# Design review of a nanobody against a DUF4440 domain-containing protein

The site on this DUF4440 domain-containing protein from Pseudomonadota posed a problem of mixed chemistry. Methionine, leucine and aromatic side chains lay beside arginines, a lysine and aspartates, so a binder had to cover nonpolar surface while accommodating charges of both signs.

Target sequence: MTGADDAQDHAEIDALIAAFYGAFDNRGGRATPAEALRDMFLPEAIVTRAAGSGTDTMTVDSFIAPRARMLSDGTLTDFHEWETHARTQVLRDIACRHSTYEKRGLYQGTPYDAGGAKLFQLVRTLRGWRIASIAWEDDP

Starting nanobody (VHH): QLQLVESGGGLVQAGGSMRLSCAASRNEGPYVYGWHRQAPGKQRELVAKISGSDTYYADSVKGRFTISRDNTKNTVYLQMNSLKVEDTAVYYCAAFDGSDFETYWGQGTQVTVSS

Computed backbone of the complex, before any changes:
């Protein structure tokens, strides 16, 4: 494997994760692209929220649905989330990404701001890189 | 998941004061807390919200009600002064958790203001 192959994998993963965070941007009335977002994951992917008192494990659909609902029904407006720092390690057909983020919006008209971290596990498929799992925790 | 338990409701004379409390089962991220109320036969309405140091009040309660929070006790308060018969309602605590994009609700506490 040459350095060009590694660079291409990193670029594809960067683009995938940028699209992932961008999927939640509803500024200007933009709709959540639910099918595109689902396609970023393996069908059997799991998503886990860590909390000090426990964990919540979700399917892709149960992760997307509350976000799509709240981002479209006027409850959370002018929202976006963006990556602030990332480190990616690629090992042929598997990868991991350590990602930090910030997010901002208006909850029923009141400013809401938060940040946190997501750990992504990624696999290369015949259709490109896909998310196999996410674990995340918002900052307190 | 997030449990909210309201307390402090009851019967009070018009012109009186009352403080409601809402205990949250955990403090695992910034939440937007709110108090809502529902009078008999009416829709639930927002009374007050707090997000960090930012507060919001419905026009009908401005100057009479104060929302506050004590992060060390995971508790949100609603101080209600100069109560009117029109304030009679079930009062509900709510918390928006932006980590899971959910709003959680308490079971409610009855406030009855007598003339």

All structures and binding outcomes here were computed predictions, with nothing measured in the lab. Numbering is sequential along each chain and follows no antibody scheme.

In the starting model, CDR3 set F96 and F101 against the nonpolar surface around target M70 and L76, while D97 and D100 formed salt bridges with target R49. CDR1 and CDR2 added contacts near target Y107 and Y112. Each candidate was made from the current lead, the best design so far, and compared with it.

## G to Q at position 98

Applied to the starting binder, G to Q at position 98 was predicted to be highly detrimental to binding. Binder G98 had hydrogen-bonded through its backbone to target K103, whereas the candidate could not be placed reliably on the target. A long side chain may not have fitted there, and glycine was kept.

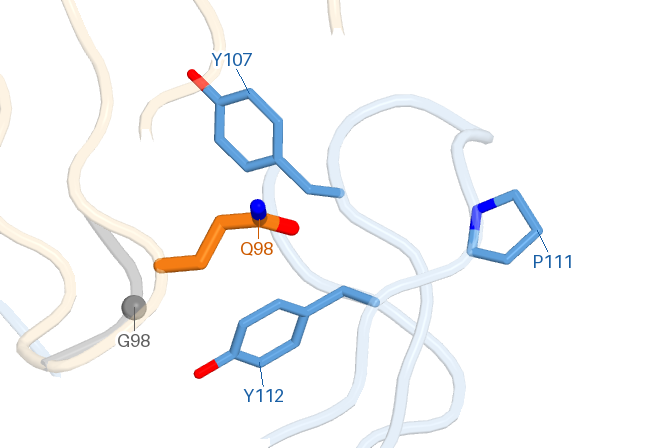
G to Q at position 98 near target Y107, P111 and Y112, with the old residue in gray, the new one in orange and target residues in blue. Only one of the repeated predictions is pictured each time, with dashes for its possible hydrogen bonds; only those that persist from model to model count as bonds in the text.

## F to V at position 96

Relative to the current lead, F to V at position 96 was judged likely to weaken binding greatly. Binder F96 had rested against target M70, L76, Y107 and Y112, and no dependable binding arrangement emerged with valine. The short, branched side chain probably could not span that surface, so phenylalanine stayed.

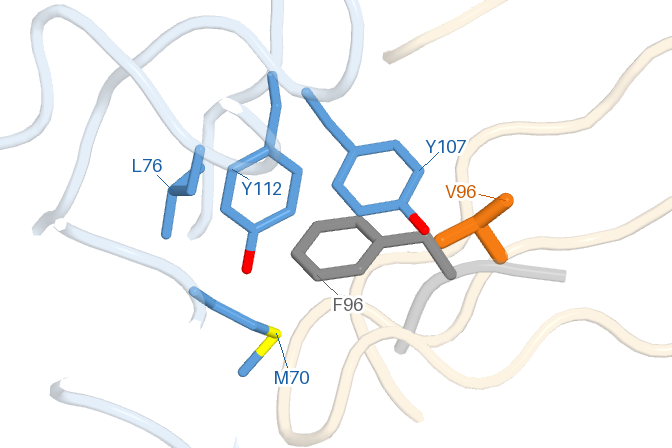
F to V at position 96, with target M70, L76, Y107 and Y112.

## R to T at position 26

The binder was changed from R to T at position 26, with no net effect on predicted binding. Binder R26 had sat near the like charge of target R49, while threonine only grazed target S53. Small shifts elsewhere included a new backbone hydrogen bond from binder S99 to target W136. The repulsion apparently cost little, and the substitution was not carried forward.

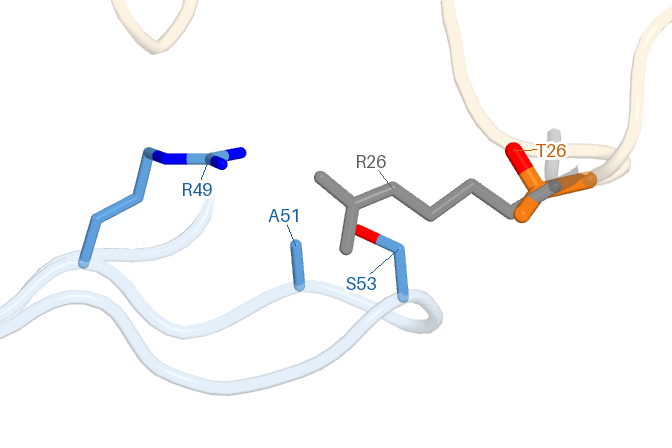
R to T at position 26, with target R49, A51 and S53.

## Y to S at position 31 and T to I at position 103

Together, Y to S at position 31 and T to I at position 103 amounted to a neutral change in modelled binding. Binder S31 lay against target Y112, where tyrosine had made no consistent contact. Binder I103 exchanged threonine's hydrogen bond to target Y107 for nonpolar contact with M70 and Y107, and binder S51 lost its hydrogen bond to the backbone of target P111. Gains and losses may have cancelled, and the current lead stood.

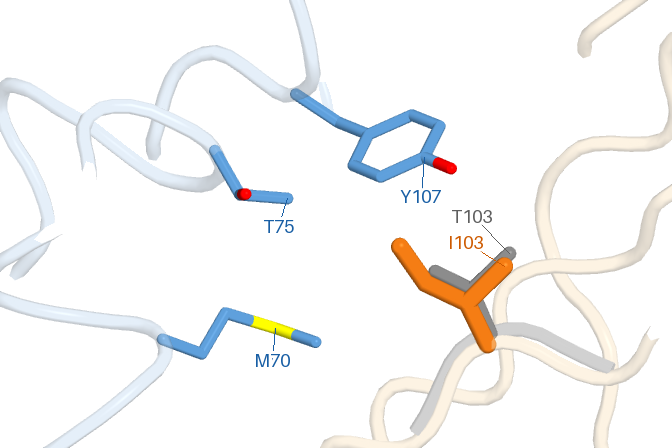
T to I at position 103, with target M70, T75 and Y107.

## G to F at position 29 and G to P at position 98

The computed outcome of G to F at position 29 with G to P at position 98 was a strongly destabilized complex. Binder G29 had only brushed target D139 and P140, while G98 had bonded to target K103. The candidate's placement was too uncertain to show new contacts. Losing either glycine could have restricted its loop or caused crowding, and neither substitution was kept.

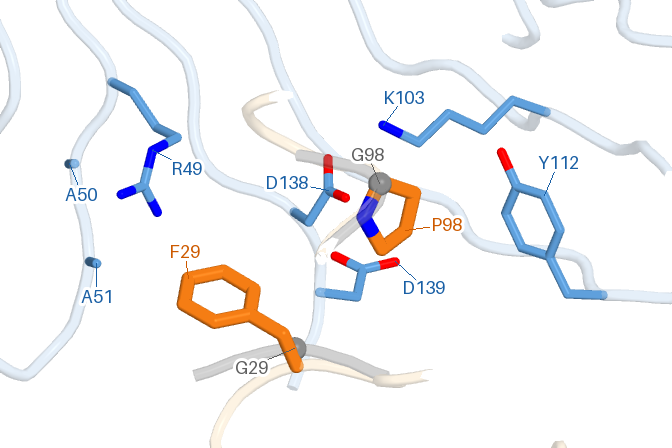
G to F at position 29 and G to P at position 98, with target residues including R49, K103, Y112 and D139.

## E to I at position 28 and T to I at position 103

Compared with the current lead, E to I at position 28 plus T to I at position 103 produced equivalent predicted binding. Binder E28 had lain along target A51, G52 and S53, hydrogen-bonding to the latter two, whereas I28 found no lasting partner. Binder I103 again met target M70 and Y107. The glutamate's bonds seemed dispensable, although compensation by I103 remained possible. The pair was set aside.

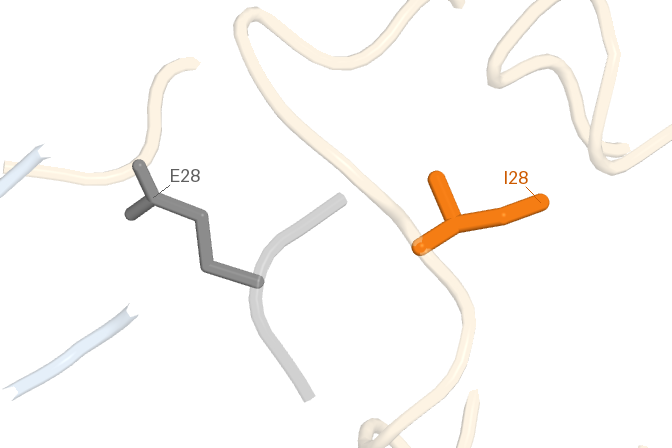
E to I at position 28, with the old binder laid onto the new pose and no target residue near enough to draw.

## V to Y at position 32 and F to L at position 96

Applied together, V to Y at position 32 and F to L at position 96 were predicted to harm binding severely. Binder V32 and F96 had shared the rings of target Y107 and Y112, and the candidate yielded no trustworthy complex. Losing the phenylalanine was a plausible cause, given the earlier valine result, but a bulky tyrosine at 32 could also have interfered. Both original residues stayed.

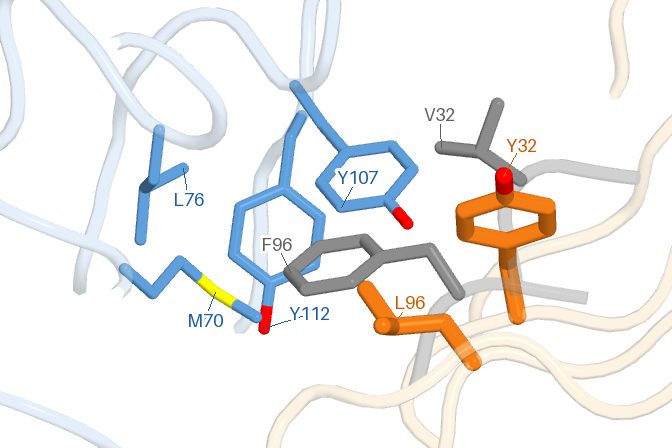
V to Y at position 32 and F to L at position 96, with target M70, L76, Y107 and Y112.

## D to P at position 100 and T to E at position 103

The pairing of D to P at position 100 and T to E at position 103 was expected to be very damaging to binding. Binder D100 had formed a salt bridge with target R49, and T103 a hydrogen bond with target Y107. Their replacements could not be located with confidence. Proline may have distorted CDR3, or glutamate may have brought charge too near nonpolar surface. The candidate was dropped.

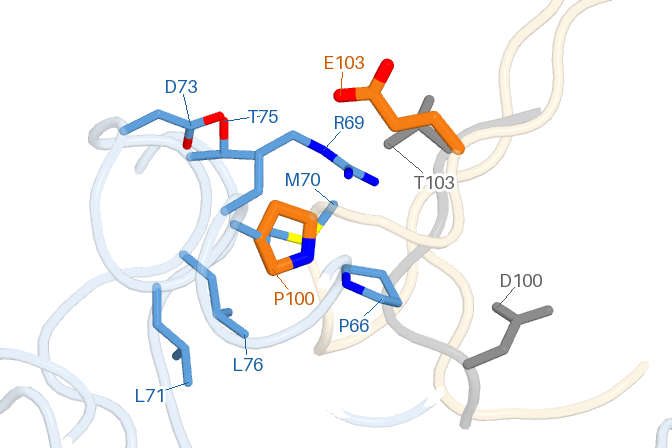
D to P at position 100 and T to E at position 103, laid onto the earlier design's pose, with target residues including P66, R69, M70 and L76.

## D to L at position 100

The binder was changed from D to L at position 100, and predicted binding improved. The salt bridge to target R49 gave way to packing against R49, D56 and W136. Leucine plausibly suited the arginine's aliphatic stem and the tryptophan ring, while removing a negative charge near target D56.

Elsewhere, binder K49 and Y56 settled against target T110, and binder E28 lost its hydrogen bonds to target G52 and S53. This candidate became the current lead.

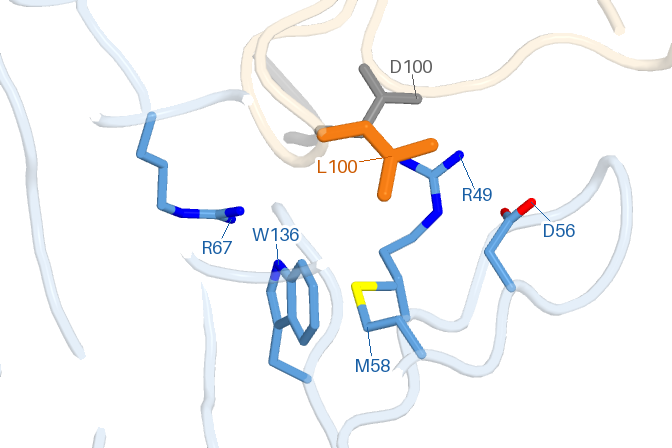
D to L at position 100, with target R49, D56, M58, R67 and W136.

## F to W at position 96 and L to D at position 100

Combining F to W at position 96 with L to D at position 100 was a major downgrade in modelled binding. Binder F96 had contacted target M70, Y107 and Y112, and L100 had covered target R49, D56 and W136. No credible arrangement was found for the candidate. Because aspartate had been tolerated in the starting design, an oversized tryptophan was the likelier cause, though it was never tried alone. The current lead was retained.

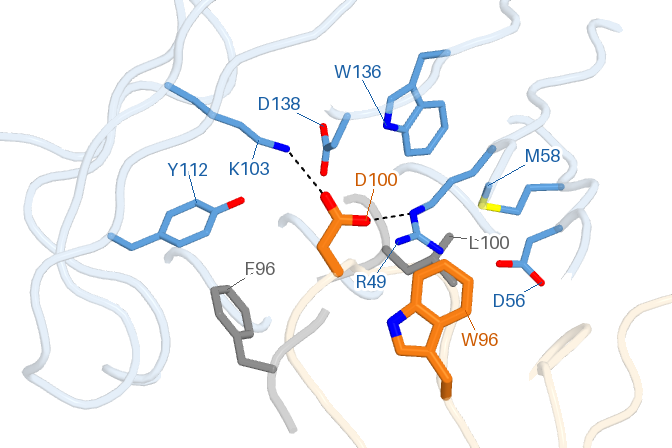
F to W at position 96 and L to D at position 100, with target residues including R49, D56, Y112 and W136.

## T to Y at position 103

The predicted outcome of T to Y at position 103 was a less stable complex. Tyrosine preserved the hydrogen bond to target Y107, leaned on that residue and added a bond to target Q108. These contacts did not explain the decline, and threonine stayed.

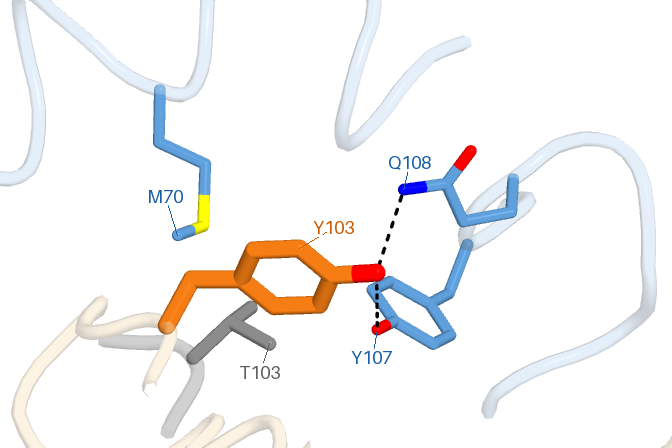
T to Y at position 103, with target M70, Y107 and Q108.

## G to P at position 98

Against the current lead, G to P at position 98 produced looser computed binding. The backbone hydrogen bond to target K103 persisted, proline added contact with target Y112, and binder L100 reached target M58. The cost may have lain in the constraint that proline's ring places on a backbone, since the contacts showed no loss. Proline was not adopted.

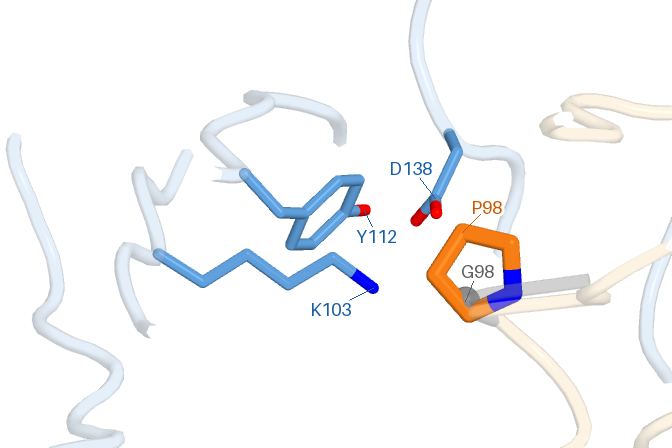
G to P at position 98, with target K103, Y112 and D138.

## Y to N at position 31 and L to D at position 100

Applied to the current lead, Y to N at position 31 with L to D at position 100 was predicted to be detrimental to binding. Binder N31 gained contact with target Y112 as V32 lost it, and binder F101 parted from target P66. Binder D100 recovered its salt bridge with target R49 but sat close to the negative charge of target D56. This fitted a preference for leucine at 100, although asparagine could have contributed. Neither substitution was kept.

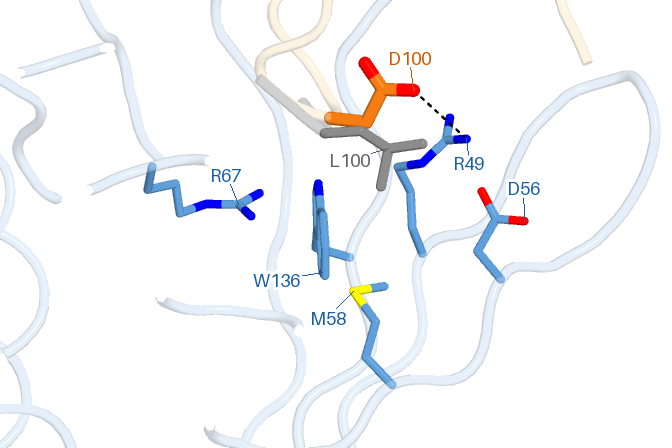
L to D at position 100, with target R49, D56, M58, R67 and W136.

## K to N at position 49 and G to N at position 52

The binder received K to N at position 49 and G to N at position 52, and enhanced binding followed in the prediction. Binder K49 had hydrogen-bonded to target T110 and the backbone of T110 and P111. The shorter, neutral N49 bonded to target Q108 and T110 and still rested on T110. Binder D54 gained contact with target P111, while binder Y56 left target T110.

Binder position 52 had no persistent target contact before or after. That made N49 the more direct explanation, but N52 could have influenced the shape of CDR2. Both were carried into the new lead.

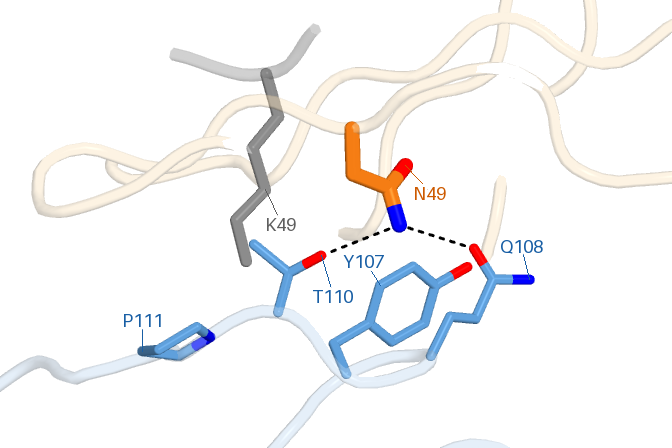
K to N at position 49, with target Y107, Q108, T110 and P111.

## Y to S at position 31 and G to S at position 98

Taken together, Y to S at position 31 and G to S at position 98 were an upgrade to predicted binding. Both serines gained contact with target Y112, as did binder S51, and S98 preserved the backbone bond to target K103. Binder L100 lost contact with target W136.

Serine at 98 may have added contact without glutamine's length or proline's rigidity. Neither substitution was tried alone, however, and S31 had earlier appeared in a neutral pair, so credit could not be divided. Both were kept.

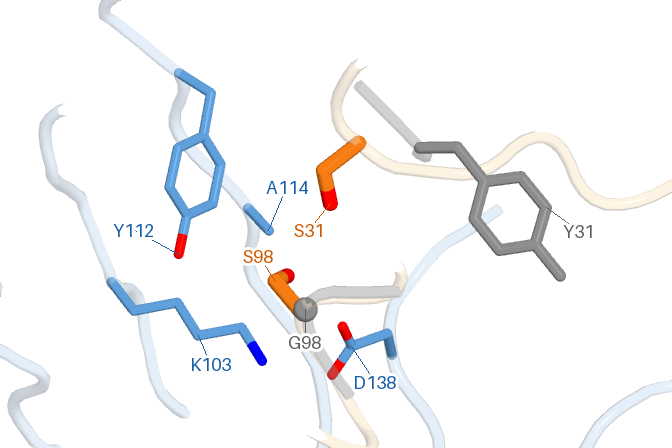
Y to S at position 31 and G to S at position 98, with target K103, Y112, A114 and D138.

## The resulting design and what the target favored

That candidate was the best overall, carrying S31, N49, N52, S98 and L100. It was predicted to bind far better than the starting nanobody, and its interface was modelled with confidence.

Final sequence: QLQLVESGGGLVQAGGSMRLSCAASRNEGPSVYGWHRQAPGKQRELVANISNSDTYYADSVKGRFTISRDNTKNTVYLQMNSLKVEDTAVYYCAAFDSSLFETYWGQGTQVTVSS

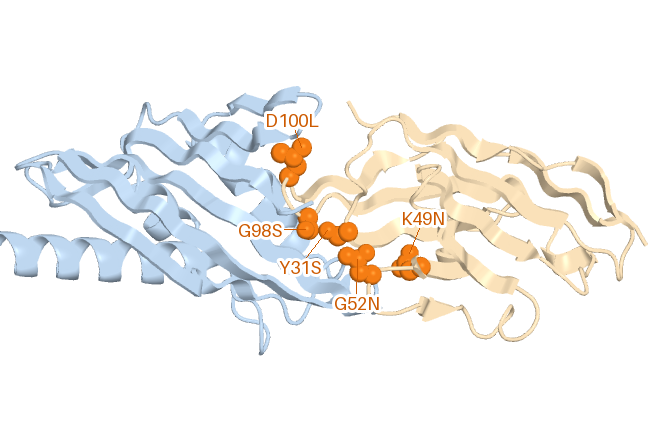
The whole final complex, with the target in pale blue, the binder in pale orange and side chains that differ from the start as orange spheres.

The predictions favored an interface carried by CDR3. Binder position 96 was best served by phenylalanine against target M70, Y107 and Y112, and position 100 by nonpolar leucine beside target R49 and D56. Binder F101 covered the patch around target M70, L71 and F79, while binder D97 and S99 supplied polar partners for target R49. Those three were never varied, so their importance was inferred from contacts alone.

Around this core, the predictions favored compact binder residues: the serines at 31 and 98 with V32 against target Y112, T103 beside target Y107, and N49, introduced with N52, near target Q108 and T110. Binder positions 26 and 28 appeared tolerant. The predictions argued against valine at 96, glutamine or proline at 98, aspartate at 100 and tyrosine at 103. Leucine or tryptophan at 96, bulky rings at 29 or 32, proline at 100 and glutamate at 103 also looked risky, though each was seen only in a pair.